Engineer: The target is the Spaetzle domain of Drosophila melanogaster protein spaetzle 3.

Target sequence: ACESKIEIVTPYWASNSAGKIRAIVNTQHFEQAIHQEVCSNTQTPRCEGECGCEQKYKWHRLLAYDPDNDCKGIFMDWFLFPSCCVCRC

Starting nanobody, numbered sequentially along the chain: QVQLQESGGGLVQAGGSLRLSCAASGSPISKYLIGWYRQAPGKEREFVAAIFLFDLTFYRDSVKGRFTISRDNAKNTVYLQMNSLKPEDTAVYYCAANDIEALDDDYYWGQGTQVTVSS

Co-folded model of the target and the binder:
């Protein structure tokens, strides 16, 4: 019903569950790729009127660091990324 | 829940070496991102080194090349080999565990071991 694009991303930054910006660890020997599905449109011919295409998200646990605080070091954190696109009325 | 116990601290002359151990119980260390942190008097706790899946290691720049983190899963222990020690390395050293797959972001901390480097 709703159109979406499935893509693989290697994010450099993301907001965690507390809304704090983290840098995501990606090195030559270790990449944290995410498979995500992003809504292409807010409505489609099969999802219109009182209905709309709603972006859903899921949590991913990633290795991260705080770009503003070297003292925190490397740690695991939780981040939301697009997971699917659904028609919601 | 993992419990951590540090050992191996002490007094050493500048240029010397020490090996810290972090013995874990209650859970396998392979489930955790394990790190070493240190805190000098009047300063905030700071990251030193960490070991992750596939023995990926990370170091604070000021210790890179001098310190080596490693682990022995059979002994459920993580080590920090500290070479070419400097007076500025003087601190209480803590090991910490962060569960790779846990729903919360809690760290599990040891009690710390004192490292003192005399000039």
């Amino acid at each position: 019903a709703c159109e979406s694009k499935i893509e693989i991303v290697t994010p450099y930054w993301a907001s965690n569950s507390a809304g704090k910006i983290r840098a995501i660890v990606n090195t030559q020997h270790f990449e944290q790729a995410i498979h995500q599905e992003v809504c292409s449109n807010t409505q489609t011919p099969r999802c219109e009127g009182e209905c709309g295409c709603e972006q859903k998200y899921k949590w991913h646990r990633l290795l991260a660091y705080d770009p503003d605080n070297d003292c925190k070091g490397i740690f695991m954190d939780w981040f939301l990324f697009p997971s699917c696109c659904v028609c919601r009325c | 829940q993992v419990q951590l116990q540090e050992s191996g601290g002490g007094l050493v002359q500048a240029g010397g070496s020490l090996r810290l151990s972090c013995a874990a119980s209650g859970s396998p260390i392979s489930k955790y991102l394990i790190g070493w942190y240190r805190q000098a008097p009047g300063k905030e706790r700071e990251f030193v080194a960490a070991i992750f899946l596939f023995d990926l290691t990370f170091y604070r720049d000021s210790v890179k090349g001098r310190f080596t983190i490693s682990r022995d899963n059979a002994k459920n222990t993580v080590y920090l080999q500290m070479n070419s020690l400097k007076p500025e390395d003087t601190a209480v050293y803590y090991c910490a565990a962060n569960d790779i797959e846990a729903l919360d972001d809690d760290y599990y901390w040891g009690q710390g071991t004192q490292v003192t480097v005399s000039s």

Analyst: All structures and binding effects here are computed predictions rather than experimental measurements.

Engineer: What does F52→Y + Y107→R do to the binder?

Analyst: Predicted binding is about the same, so the starting design remains the template. In CDR2, tyrosine lies against target F30, L63 and M76, as phenylalanine does. In CDR3, arginine only grazes target K72 and F75, giving up Y107's packing against F75. A new salt bridge from binder R60 to target D70 may compensate.

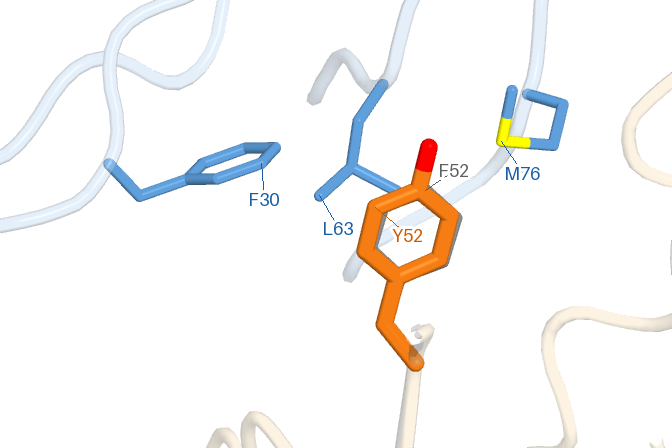
F52→Y beside target F30, L63 and M76, with the old side chain gray, the new one orange and target residues blue. These views use one predicted model apiece and draw its polar contacts as dashes; some don't hold up in repeat predictions, and the text doesn't count them.

Engineer: And N98→Q + Y107→W, both in CDR3?

Analyst: The modelled interface improves greatly, and this variant becomes the template. Like asparagine, Q98 touches target M76 and hydrogen-bonds to its backbone, while W107 keeps the contact with target F75. The longer amide and broader ring may fit this strand better, but neither edit can be credited alone.

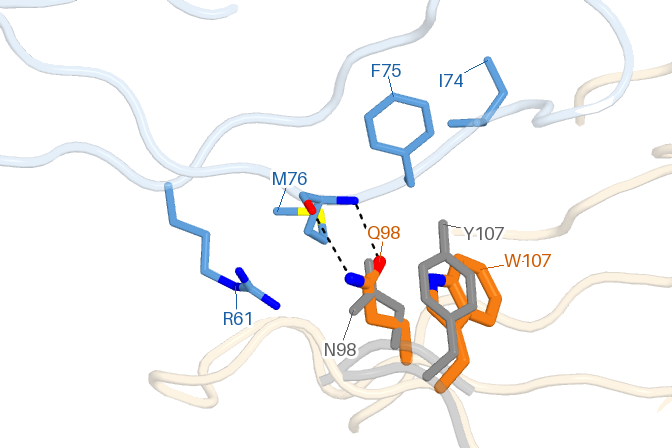
N98→Q + Y107→W with target R61, I74, F75 and M76.

Engineer: What about Q98→E + W107→Y?

Analyst: The predicted effect is strongly negative. E98 keeps the bond to target M76 and adds a salt bridge to target R61, but Y107 hardly reaches target I74 and F75. Lost aromatic packing, or the cost of burying a charge, may outweigh the bridge.

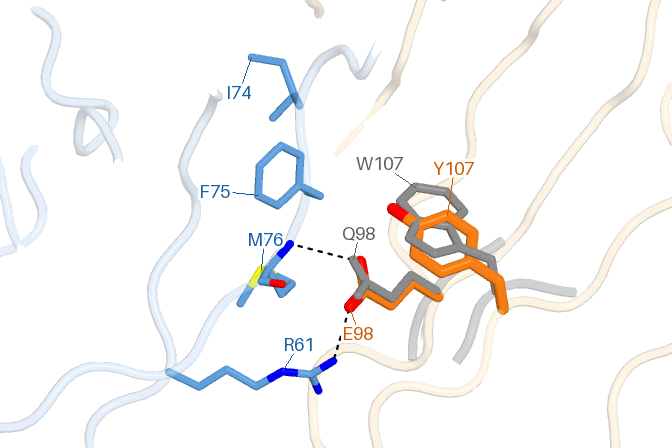
Q98→E + W107→Y with target R61, I74, F75 and M76.

Engineer: How does L103→P + D105→N fare in the same loop?

Analyst: It is computed to be slightly favorable and becomes the template. D105 forms a salt bridge with target R61 but sits near the negative target D77. Neutral N105 hydrogen-bonds to both, plausibly relieving repulsion. P103 loses leucine's packing against target W78 but keeps the backbone hydrogen bond.

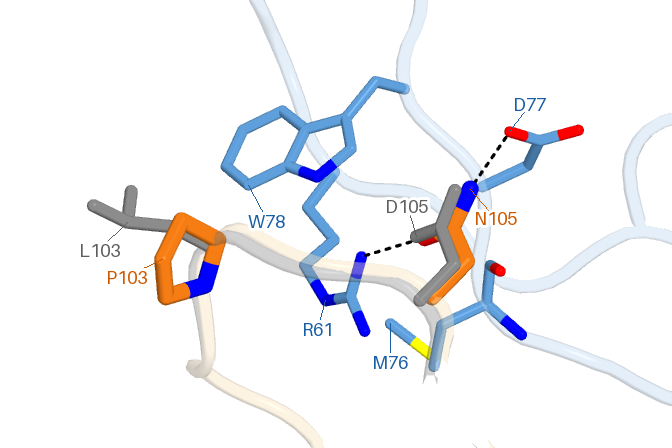
L103→P + D105→N with target R61, M76, D77 and W78.

Engineer: And L53→I + N105→D?

Analyst: This variant is predicted to impair binding slightly. I53 in CDR2 just brushes target F30, where leucine has no stable contact. D105 regains the salt bridge to target R61, but also the like-charge encounter with target D77, which may be the cost.

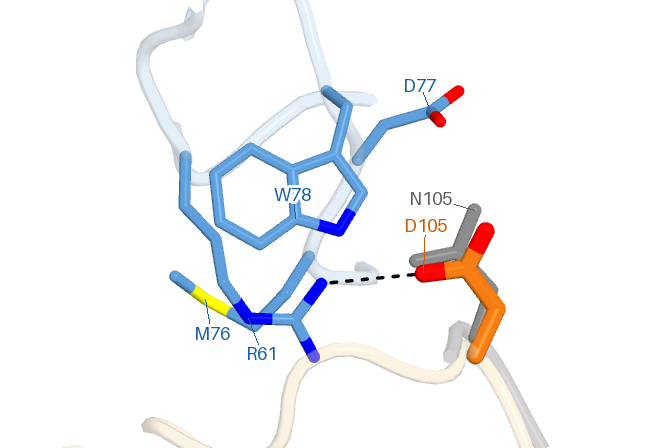
N105→D with target R61, M76, D77 and W78.

Engineer: What happens with I100→E + A102→L in CDR3?

Analyst: The modelled interface deteriorates. E100 keeps its backbone bond to target R61 and adds contact with target M76. The backbone of L102 also bonds to R61, which alanine only skims. These added contacts do not explain the decline.

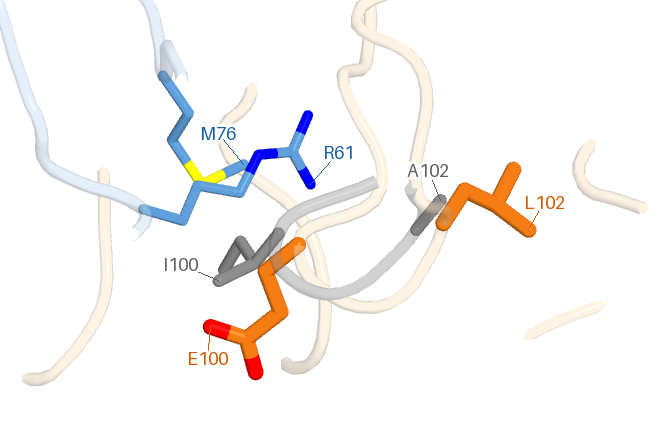
I100→E + A102→L with target R61 and M76.

Engineer: What does F52→Y do alone?

Analyst: The predicted effect is neutral, so the template keeps F52. Either ring rests against target F30, L63 and M76, and the added hydroxyl seems to offer this hydrophobic patch nothing.

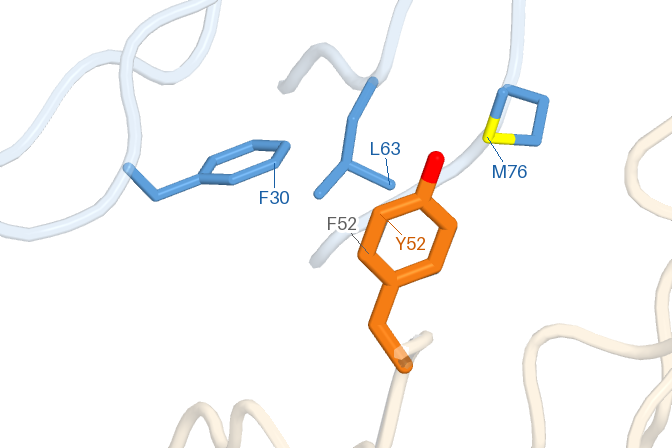
F52→Y with target F30, L63 and M76.

Engineer: And F52→Y + N105→D?

Analyst: That pair is expected to reduce affinity. Y52 preserves the ring contacts, while D105 trades asparagine's hydrogen bonds for a salt bridge to target R61 and a charge beside target D77. Since F52→Y alone is neutral, aspartate is the likely cause.

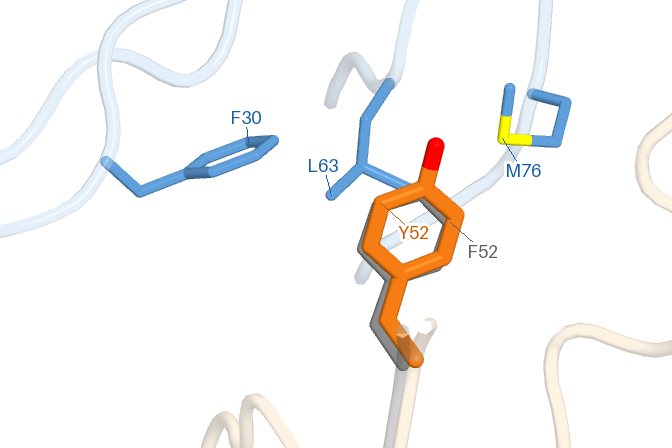
F52→Y against target F30, L63 and M76.

Engineer: How about Q98→I + N105→L?

Analyst: It is computed to be highly unfavorable. No reliable binding arrangement emerges, so the new contacts are unknown. Hydrocarbon side chains cannot make the template's hydrogen bonds from Q98 to target M76 or from N105 to target R61 and D77, which may explain the loss.

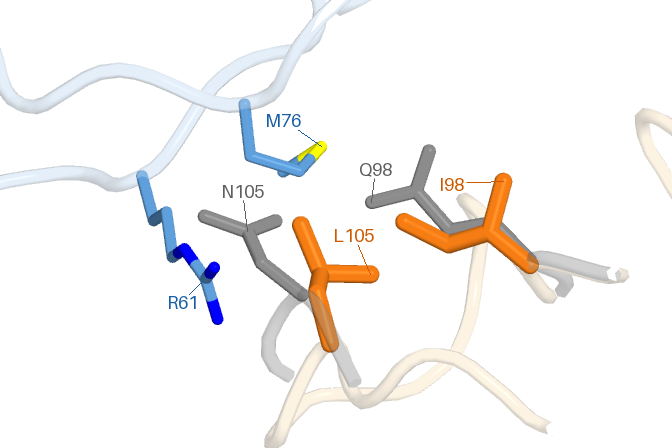
Q98→I + N105→L near target R61 and M76, with the old binder laid onto the new pose.

Engineer: What about L33→M in CDR1, as part of L33→M + I100→D?

Analyst: The modelled interface deteriorates sharply. M33 retains leucine's contacts with target L63, I74 and F75, D100 retains the backbone bond to target R61, and both now reach target M76. Binder F52, however, loses target F30. That loss or an acid beside hydrophobic M76 could matter, but the edits are not separated.

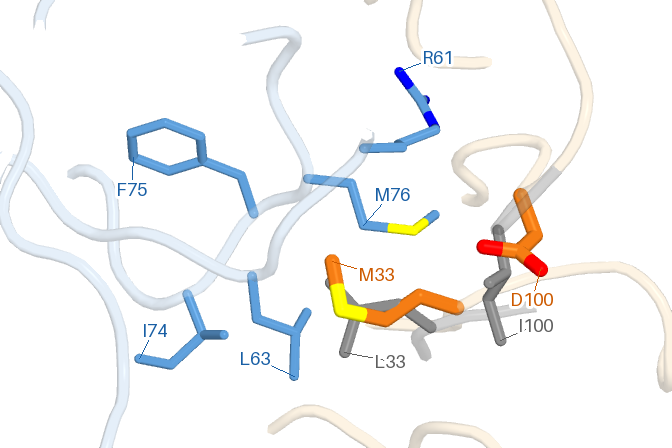
L33→M + I100→D with target R61, L63, I74, F75 and M76.

Engineer: And F52→Y + Q98→E?

Analyst: This is predicted to impair binding severely. The binder cannot be placed with confidence, leaving its contacts uncertain. As F52→Y is tolerated alone, suspicion falls on glutamate, which lacks glutamine's side-chain hydrogen-bond donor and brings a charge toward the backbone of target M76.

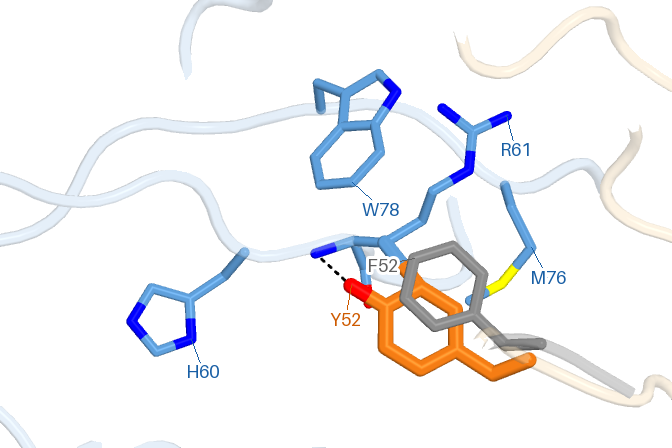
F52→Y near target H60, R61, M76 and W78, with the old binder laid onto the new pose.

Engineer: What comes of F52→Y + A102→S?

Analyst: Expected affinity is essentially unchanged, and the template stays. Y52 covers the same hydrophobic patch as F52. S102 adds a backbone bond to target R61, which alanine scarcely contacts, without evident benefit.

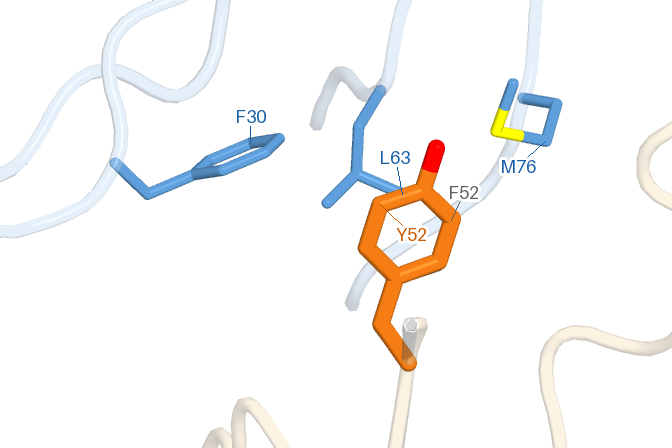
F52→Y beside target F30, L63 and M76.

Engineer: And A102→G?

Analyst: The predicted effect is positive, making this variant the template. Glycine, like alanine, only brushes target R61 and W78, so contacts do not explain the gain. Its backbone freedom may let CDR3 turn with less strain next to binder P103.

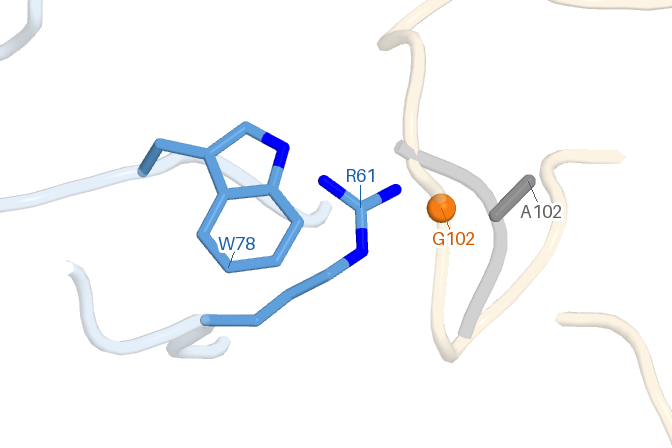
A102→G with target R61 and W78.

Engineer: How does G102→E + N105→F compare?

Analyst: It is expected to reduce affinity greatly. E102 gains a backbone bond to target R61, but F105 finds no lasting partner, giving up the hydrogen bonds to target R61 and D77. Binder P103 loses its bond to target W78, and binder D104 swaps its backbone bond to R61 for a salt bridge, approaching the like-charged D77. The loop appears to rearrange at a cost.

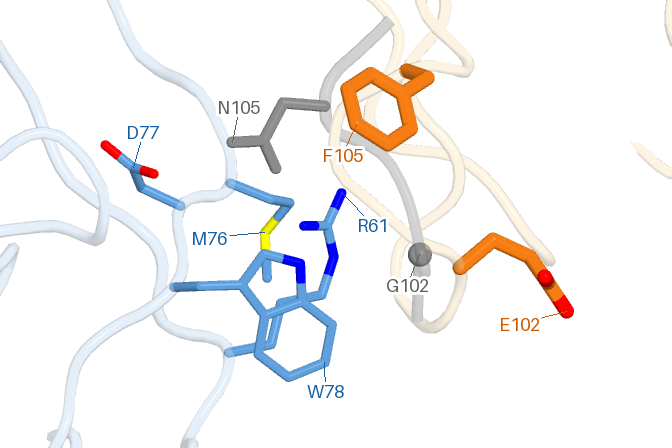
G102→E + N105→F with target R61, M76, D77 and W78.

Engineer: What about N105→Y?

Analyst: The edit is computed to be unfavorable. Tyrosine hydrogen-bonds to target S17 and D77 and leans against target D77 and W78, but loses asparagine's bond to target R61. A small amide linking R61 and D77 seems to suit this spot better than a bulky ring.

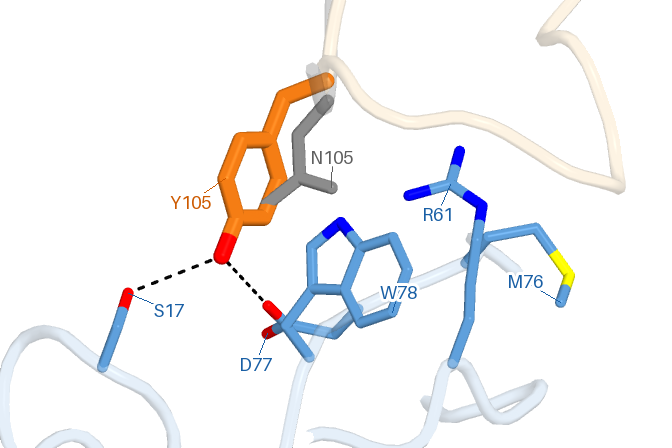
N105→Y with target S17, R61, M76, D77 and W78.

Engineer: And P28→T + S30→T in CDR1?

Analyst: Predicted binding hardly changes, so neither edit is kept. These positions have no persistent target contact before or after, which probably explains their tolerance.

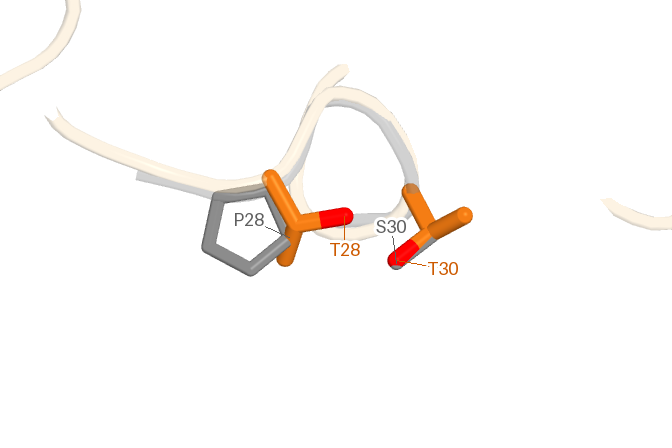
P28→T + S30→T, with no target residue near enough to draw.

Engineer: What does Q98→V + E101→W do?

Analyst: The predicted effect is strongly negative, with no dependable pose to inspect. Valine cannot reproduce glutamine's side-chain bond to target M76. Tryptophan adds bulk in CDR3 where E101 only grazes target R61 and W78. Either edit could be responsible.

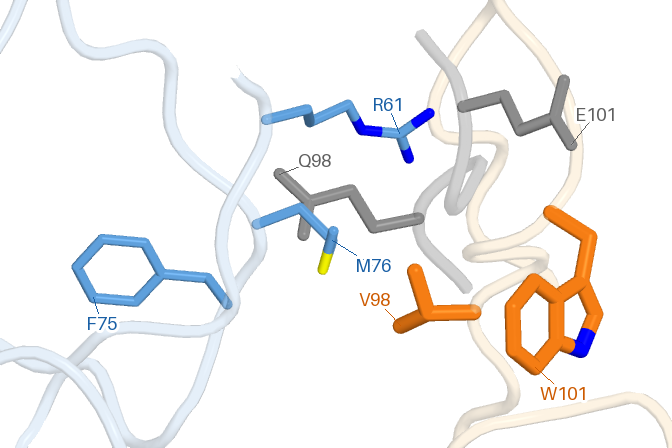
Q98→V + E101→W with target R61, F75 and M76.

Engineer: And L56→E + N105→Y?

Analyst: The modelled interface deteriorates greatly. Y105 again trades the bond to target R61 for contacts with target S17 and W78. E56 in CDR2 gains a hydrogen bond to target T27 but puts an acid against target F30, leucine's hydrophobic partner. The decline exceeds that of N105→Y alone, suggesting that glutamate adds a penalty.

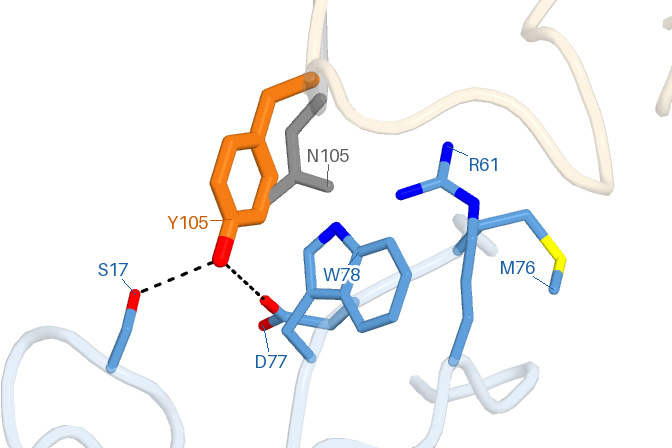
N105→Y beside target S17, R61, M76, D77 and W78.

Engineer: Which design is best overall?

Analyst: The template carrying N98→Q + A102→G + L103→P + D105→N + Y107→W. Together, these CDR3 edits are expected to enhance affinity greatly over the start, and the interface is modelled with confidence.

Final sequence: QVQLQESGGGLVQAGGSLRLSCAASGSPISKYLIGWYRQAPGKEREFVAAIFLFDLTFYRDSVKGRFTISRDNAKNTVYLQMNSLKPEDTAVYYCAAQDIEGPDNDWYWGQGTQVTVSS

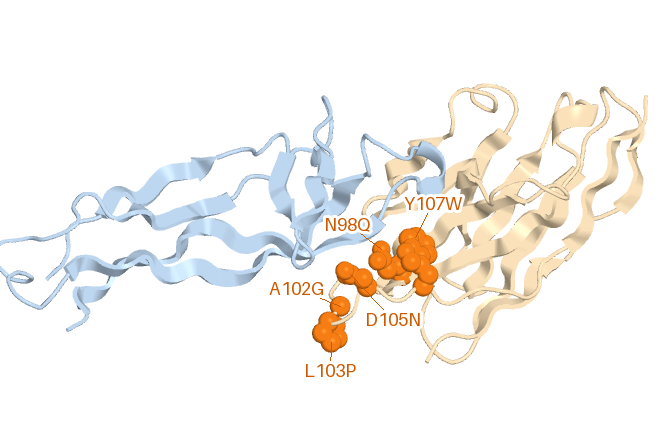
The final complex, with the target pale blue, the binder pale orange and side chains that differ from the start as orange spheres.

Engineer: What does this target want from a binder?

Analyst: The predictions favor hydrophobic cover for target V25, F30, L63, I74, F75 and M76, supplied by binder L33, F52, L56, F58 and W107. Tyrosine serves about equally at 52. Framework residues Y37, E44, E46 and F47 hold target C71 through G73, though no edit tests them.

In the binder's CDR3, they favor neutral amides: Q98 bonding to the backbone of target M76, in combination with W107, and N105 linking target R61 and D77. Glycine is preferred at 102, within a loop whose backbone bonds to target R61 and W78.

They argue against aspartate or bulky side chains at binder position 105 and, on the evidence of paired edits, against acids at 56, 98 or 100 and branched hydrophobic residues at 98. An added salt bridge to target R61 is not enough to improve predicted binding.